Client: The target is acyl-protein thioesterase 1: MCGNIMSAPLPAVVPAARKATAAVIFLHGLGDTGHGWAEAFAGIRSSHIKYICPHAPVRPVTLNMNMAMPTWFDIIGLSPDSQEDEPGIKHAAESIKALIDQEVKNGIPSNRIILGGFSQGGALSLYTALTTQQKLAGVTALSCWLPLRASFQGPISGPNRDISILQCHGDSDPLVPMTFGSLTAEKLKTLVNPANVTFKTYEGMMHSSSQQEMMDVKQFIEKLLPPID

The starting minibinder is: MRFKTVEEVLEALIKLFKKHGVDERYAYEFFQILLYGGPHFEERFQKFLSSFFDEDTREIFRKIFKEFLEEIRKLR

The predicted pose of the binder on its target:
């Protein structure tokens, strides 16, 4: 029996103003939907880029007293040493890989796709990029951590060993401390080309987003996904 | 700063709400705002402050939040 076949809501999409030649797939955090991030990306959009913000299925979340809410995978704790939902993370990653494949079939090659996310969605975007066989243009990872950290023992074997990664983190984040972000950056530098891992911090920012962060994200996207023609 | 479980964050909030004489059920509601975070955090936080409180009560919540952040920053 497969519940996700019935009627997953379509992603929130910010269409390209012209024919799309690149895409950003962006994954929201716990309890949210793709709509809020689609709105944020509309404010920084480029005319040749399509922004796709899918919605996580509603499931009970251990962290939140088993309350049903949108979640990519279960969260038991919020430190790098917390117990993790390995089957859920792997299942969610396969769903994101399928979304990437659909964009490739629609004419946007995977190396013109940036994957990103906030909090839990950022964690999933990092995991997916490090484990997929699809070569991606880059990752933008906001206020998050590297899940299943112990399963990564050295440089990855897939096509993303040289991937550009922009990590962004508030220094006042009470939920995911900035030090978990910096520990994640150090781990990533052992898994991919360290010259391509950038860790930026934002004074006074909490578990949230800011205009400066989104401008930095815009610059990163435009550098990696320039117009072609 | 280190948290071993989400329960430690919620427990810290509950203790602060009790310390300031505020019903601990609001600690759970505020914890939800922290969990959601993201691009709507400030909007949700201001709505939390404004929808149920007079100005004296809002100042108590602001004080609780500042003390919460101070506690978190001490945990290195």
């Amino acid at each position: 029996m497969c519940g996700n076949i019935m009627s997953a809501p379509l992603p929130a999409v910010v269409p390209a103003a012209r024919k799309a030649t690149a895409a950003v797939i962006f994954l929201h955090g716990l309890g949210d939907t793709g709509h809020g991030w689609a709105e944020a990306f509309a404010g920084i959009r480029s005319s040749h880029i399509k922004y796709i913000c899918p919605h996580a299925p509603v499931r009970p979340v251990t962290l939140n007293m088993n309350m049903a809410m949108p979640t990519w995978f279960d969260i038991i704790g919020l430190s790098p040493d917390s117990q993790e939902d390995e089957p859920g993370i792997k299942h969610a990653a396969e769903s994101i890989k399928a979304l990437i494949d659909q964009e490739v079939k629609n004419g946007i090659p995977s190396n013109r796709i940036i994957l990103g996310g906030f909090s839990q969605g950022g964690a999933l975007s990092l995991y997916t990029a490090l484990t997929t066989q699809q070569k991606l243009a880059g990752v933008t990872a906001l206020s998050c951590w590297l899940p299943l950290r112990a399963s990564f023992q050295g440089p990855i074997s897939g096509p993303n060993r040289d991937i550009s990664i922009l990590q962004c983190h508030g220094d006042s984040d009470p939920l995911v401390p900035m030090t978990f972000g910096s520990l994640t950056a150090e781990k990533l530098k052992t898994l991919v080309n360290p010259a391509n891992v950038t860790f930026k911090t934002y004074e006074g920012m909490m578990h949230s987003s800011s205009q400066q962060e989104m401008m930095d994200v815009k610059q990163f996207i435009e550098k990696l996904l320039p117009p072609i023609d | 700063m280190r948290f071993k479980t989400v329960e430690e964050v919620l427990e810290a909030l509950i203790k602060l709400f009790k310390k300031h004489g505020v019903d601990e059920r609001y600690a759970y509601e505020f914890f939800q705002i922290l969990l959601y975070g993201g691009p709507h955090f400030e909007e949700r936080f201001q709505k939390f402050l404004s929808s149920f409180f007079d100005e004296d009560t809002r100042e108590i919540f602001r004080k609780i939040f500042k003390e919460f952040l101070e506690e978190i920053r001490k945990l290195r």

Consultant: Every structure and every change in binding discussed here is a computational estimate, not a measurement.

Client: With the starting design as the reference, is the first step, M1L, Y28K and F31E, good or bad for binding?

Consultant: Very bad, by prediction. The binder's loop residue M1 rests against target P177, while Y28 and F31 in its second helix graze the target. The variant has no reliable bound model; exchanging two aromatic rings for charges may unsettle that helix's packing.

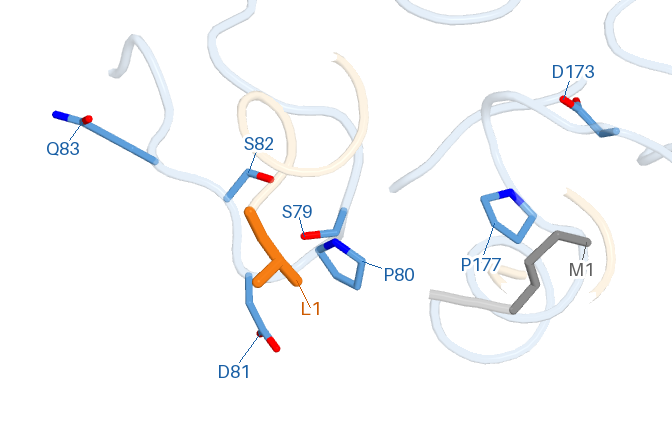
M1L overlaid on the reference pose near target D173 and P177, with the old side chain gray, the new one orange and target residues blue. Here and below, any dashes link polar atoms that lie close in one sampled model; the text follows the consensus of the predictions, so the two can differ.

Client: Should V9K with A12V be considered a gain-of-binding variant?

Consultant: No, predicted binding falls sharply. Neither position, in the binder's first helix, holds a steady target contact in the reference, and the variant cannot be placed confidently, so contacts don't explain the loss.

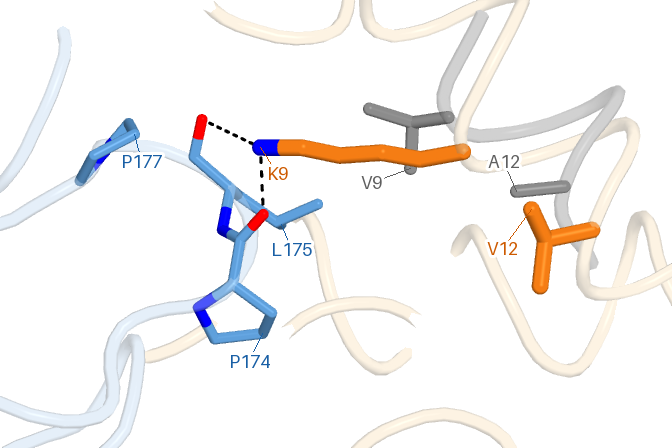
V9K and A12V near target P174, L175 and P177.

Client: Could L10F with P39E boost binding?

Consultant: No, a large drop is expected. Binder L10, in the first helix, has no lasting target contact, but its loop residue P39 nestles against target G36 and W37. No dependable pose emerges, perhaps because the loop needs proline's rigid ring.

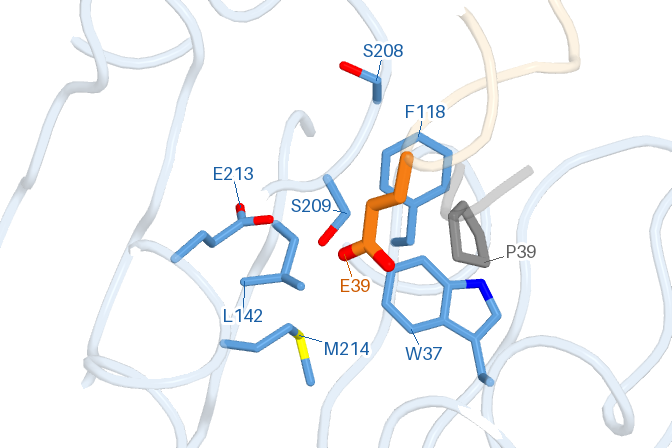
P39E overlaid on the reference pose near target W37, F118 and S209.

Client: Would V9K, Y28E and P39A make a stronger or weaker binder?

Consultant: Much weaker in the model, with no convincing pose. The binder gains charges in two helices and again loses the proline facing target W37. Alanine offers less packing surface, though any of the three mutations could be responsible.

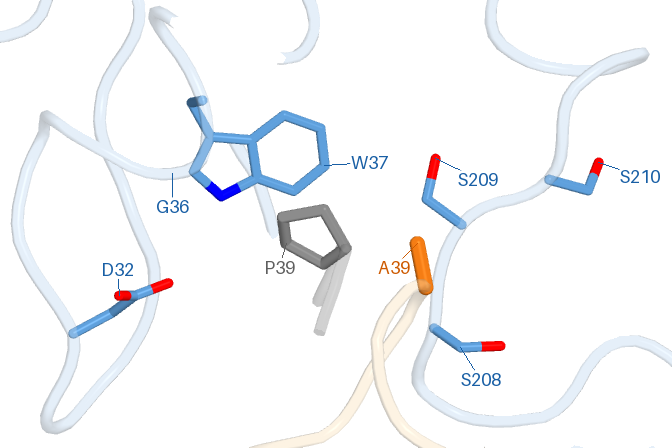
P39A overlaid on the reference pose beside target G36 and W37.

Client: Would you expect R2A, F3N and G38A to loosen the binder's hold?

Consultant: Yes, the predicted hold loosens greatly, leaving the pose uncertain. Binder R2 and F3, in the opening loop, make little contact, whereas its G38 forms a backbone-to-backbone hydrogen bond with target H207. Even a methyl group might disturb that close approach.

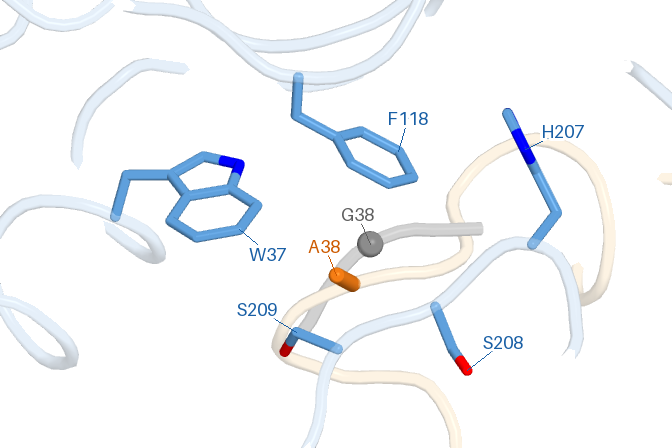
G38A near target W37, F118 and H207.

Client: Good or bad for binding: K4H, V9A and F41Y?

Consultant: Very bad, as computed. Binder K4 and V9 contribute little contact, but F41 in its third helix lies against target M206 and S208. Tyrosine's hydroxyl may fit poorly there, though no trustworthy pose shows this.

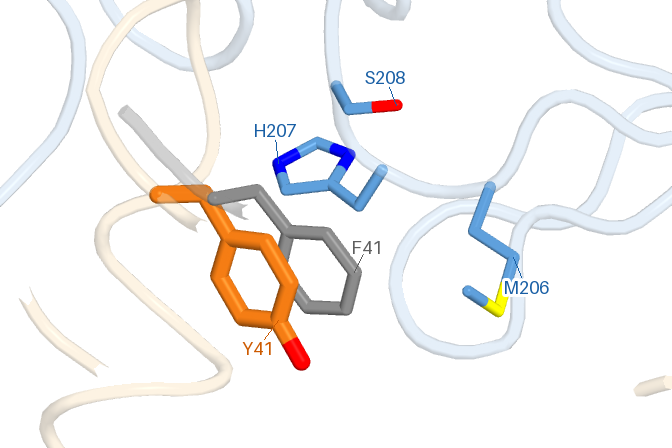
F41Y beside target M206, H207 and S208.

Client: Does M1T with L35K count as a gain of binding?

Consultant: No, it is a large predicted loss, without a settled pose. Binder M1 meets target P177, and binder L35, in the second helix, fits against target L30, L63 and N64. Burying a charge among leucines is probably costly.

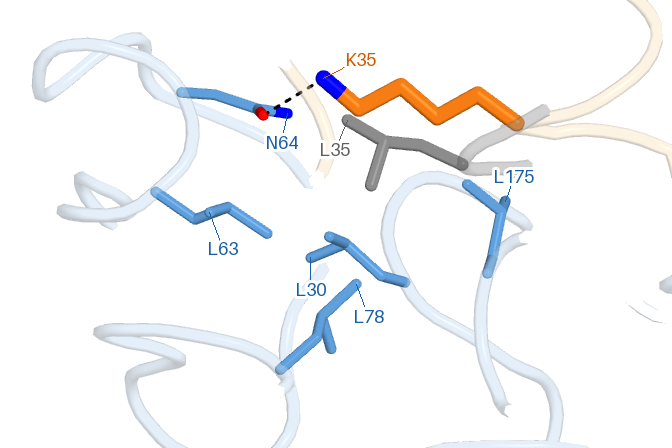
L35K among target L30, L63 and N64.

Client: Could R2K, L35M and F41L improve affinity?

Consultant: No, modelled affinity drops steeply, and placement is unreliable. These conservative mutations preserve charge and hydrophobicity, so shape may matter where binder L35 meets target L30 and L63, or where binder F41 meets target M206.

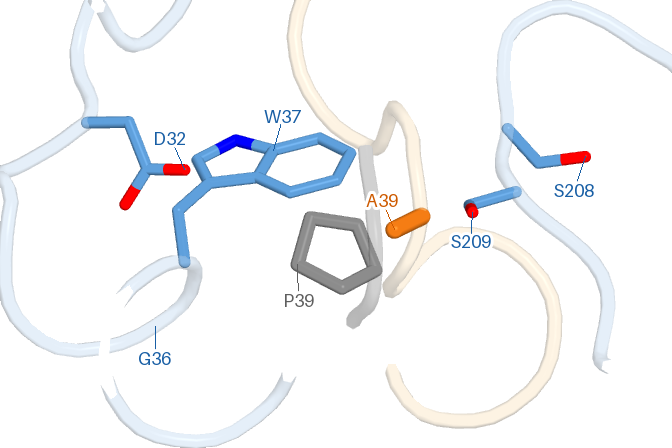
Client: What about F3R with P39A?

I need to correct the order of those two steps, so here is the conversation from that point.

Consultant: F3R with P39A comes before R2K, L35M and F41L, and is compared with the same reference. It is predicted to bind much more weakly, with no clear pose. Binder F3 only brushes target F180, so losing the binder's proline against target G36 and W37 is a plausible cause, though not an isolated one.

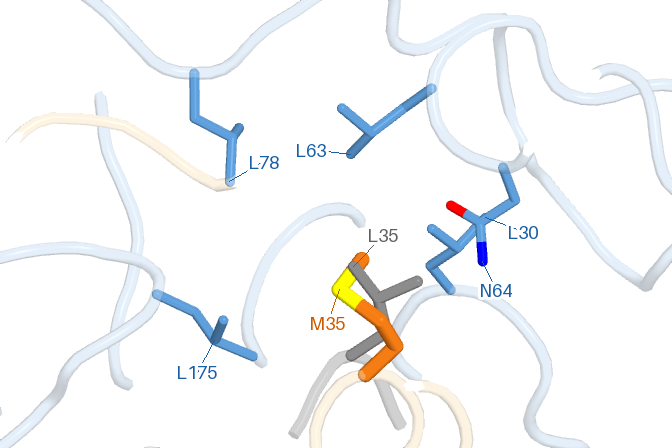
L35M among target L30, L63 and N64.

Client: Would R2K, G37K and I72E loosen the hold?

Consultant: Yes, severely, by prediction, and no reliable complex forms in the model. The binder's loop residue G37 skims target F118 and H207, while I72 in its fourth helix covers target P174. Lysine could crowd the loop, and glutamate is a poor partner for a nonpolar ring.

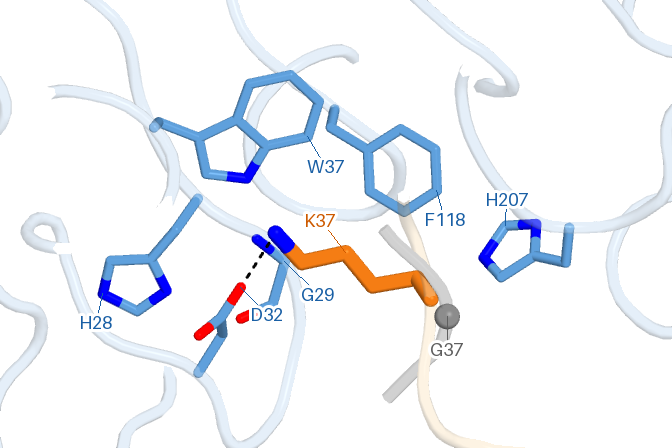
G37K near target W37, F118 and H207.

Client: Is Y28L with G38F good or bad for binding?

Consultant: The prediction is very bad, with the pose unresolved. Binder Y28 only grazes target M65. As with alanine earlier, a side chain at binder position 38 may disrupt the backbone hydrogen bond to target H207.

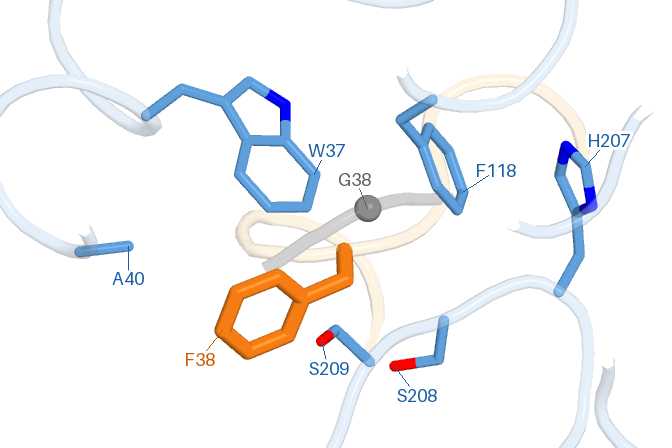
G38F near target W37, F118 and H207.

Client: Should Y36I, E43R and R73K be considered a gain-of-binding variant?

Consultant: Yes, predicted binding improves greatly, and this becomes the reference. At the end of the binder's second helix, Y36 lies against target G31 and M69; isoleucine meets target G31 and D32 instead. In the third helix, binder E43 has no steady partner, while arginine forms a salt bridge with target E39. Binder position 73 makes no lasting contact either way. The charge reversal plausibly suits this acidic patch, but the mutations share the credit.

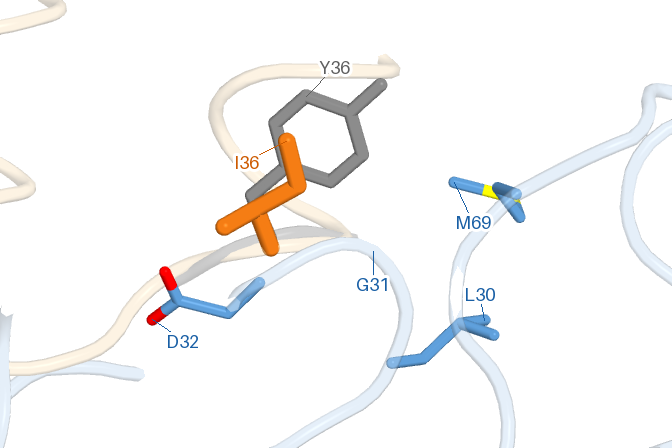
Y36I beside target G31, D32 and M69.

Client: Could V9K, H40P and R76D boost binding from there?

Consultant: No, computed binding falls sharply. Binder K9 gains hydrogen bonds to the backbone of target P174 and L175. However, binder H40 loses its packing against target G36 and its hydrogen bond to target E39, with proline merely brushing target D32. At the binder's tail, R76D exchanges a hydrogen bond to the backbone of target D171 for contact with P177. The losses apparently outweigh the gains.

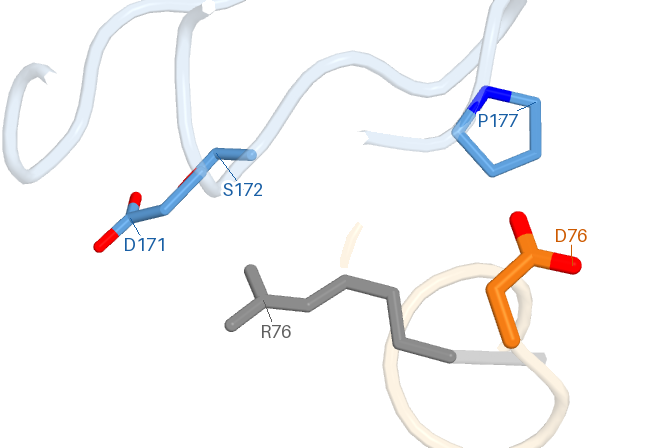
R76D near target D171, S172 and P177.

Client: With Q32H, L35H and H40W, would you call the binder stronger or weaker?

Consultant: Far weaker, as modelled, with no credible pose. Three working contacts change together: binder Q32 and H40 hydrogen-bond to target N64 and E39 respectively, and binder L35 sits against target L30, N64 and L175. Their effects cannot be separated.

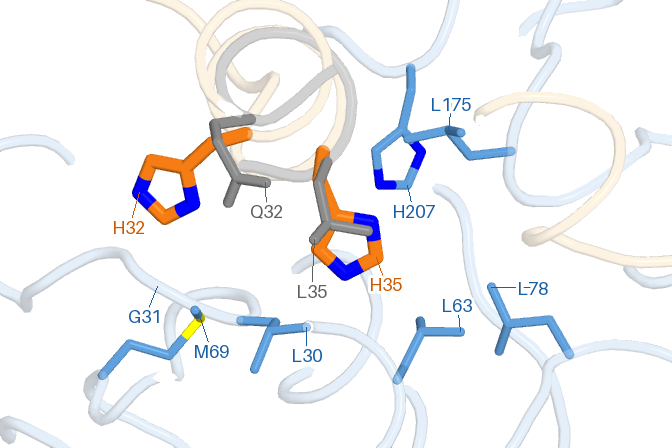
L35H and Q32H near target L30, L63 and L175.

Client: Would you expect V9E, Q32L and P39A to weaken the grip?

Consultant: Yes, the expected grip is much weaker, and the pose is doubtful. Leucine cannot reproduce binder Q32's side-chain hydrogen bonding to target N64, the proline facing target W37 disappears, and a charge arrives near target P174.

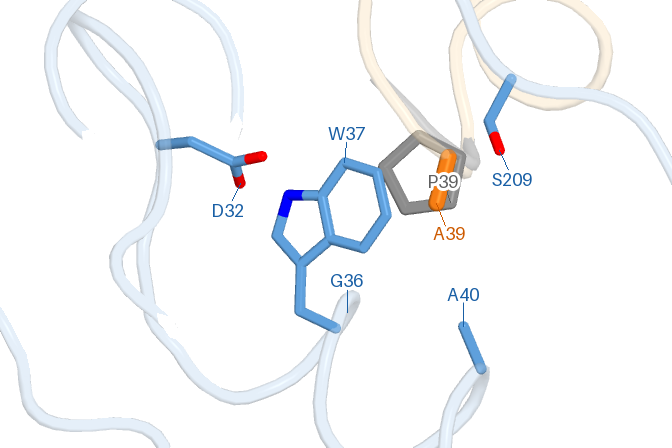
P39A beside target G36, W37 and A40.

Client: Good or bad for binding: K4N with F61V?

Consultant: Good, by prediction, and both carry forward into the reference. Neither binder position, in the opening loop and fourth helix, steadily touches the target before or after. Elsewhere, binder T5 gains a hydrogen bond to the backbone of target L175, and binder V9 and Q32 gain packing against target L175 and M67 respectively. Binder V6 leaves target L175, and binder F41 leaves target M206 and S208. The benefit may come indirectly, through a shift in seating.

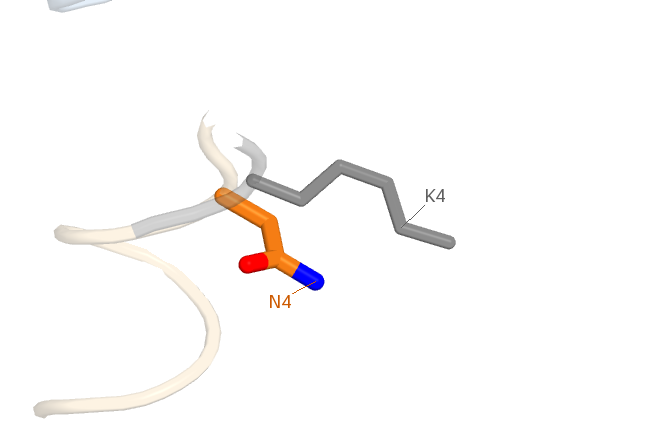
K4N, with no target residue close enough to draw.

Client: Is R2E with L34F a gain-of-binding variant?

Consultant: No, it shows a large computed loss. Binder position 2 remains without a steady contact. In the second helix, binder L34 lightly touches target L175, M206 and H207, whereas phenylalanine presses against P174 and L175. Binder L35 gains target M69, but binder T5, Q32 and F68 lose packing against target P177, M67 and P174 respectively. The larger ring may displace its neighbours.

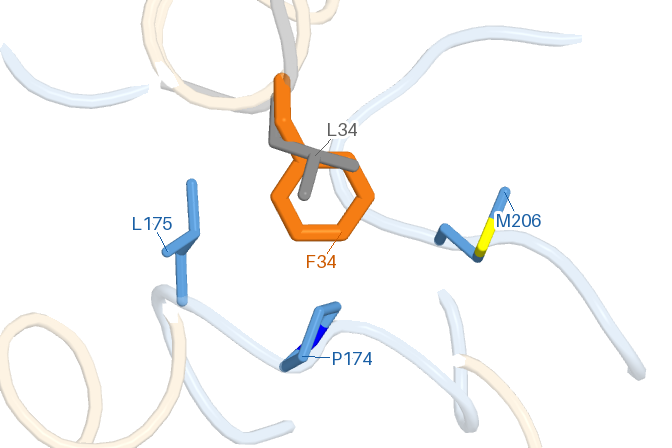
L34F near target P174, L175 and M206.

Client: Which design is best overall?

Consultant: The one carrying K4N, Y36I, E43R, F61V and R73K, predicted to bind far better than the start: MRFNTVEEVLEALIKLFKKHGVDERYAYEFFQILLIGGPHFERRFQKFLSSFFDEDTREIVRKIFKEFLEEIKKLR

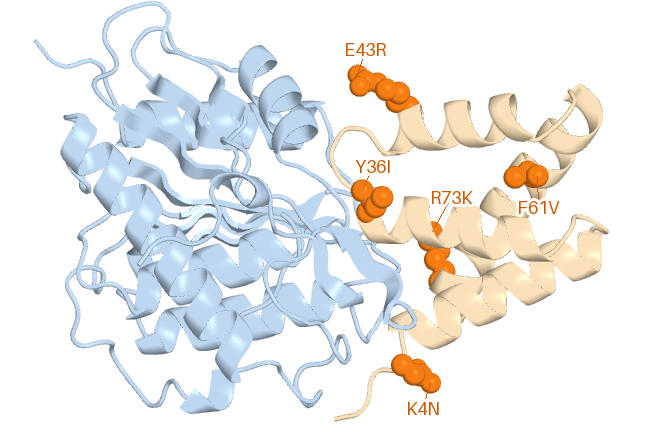
The final complex, with the target pale blue, the binder pale orange and side chains differing from the start as orange spheres.

Client: What does this target want from a binder?

Consultant: The predictions favor nonpolar side chains against the target's loops: binder V6 against target L63 and L78, binder L35 against target L30, binder V9, F68 and I72 around target P174, and binder F65 and L69 against target M206. They also favor keeping the binder's G38, P39 and H40 loop, which meets target H207, W37 and G36, and the hydrogen bonds from binder T5, Q32 and R76. The target's acidic patch appears to suit arginine, with binder R43 and R44 pairing with target E39 and D32, and binder I36 packed alongside.

Since mutations always come in groups, the warnings are inferences: avoid replacing the binder's loop glycines or proline, altering L35, adding bulk at position 34, or putting charges at positions 9 and 72.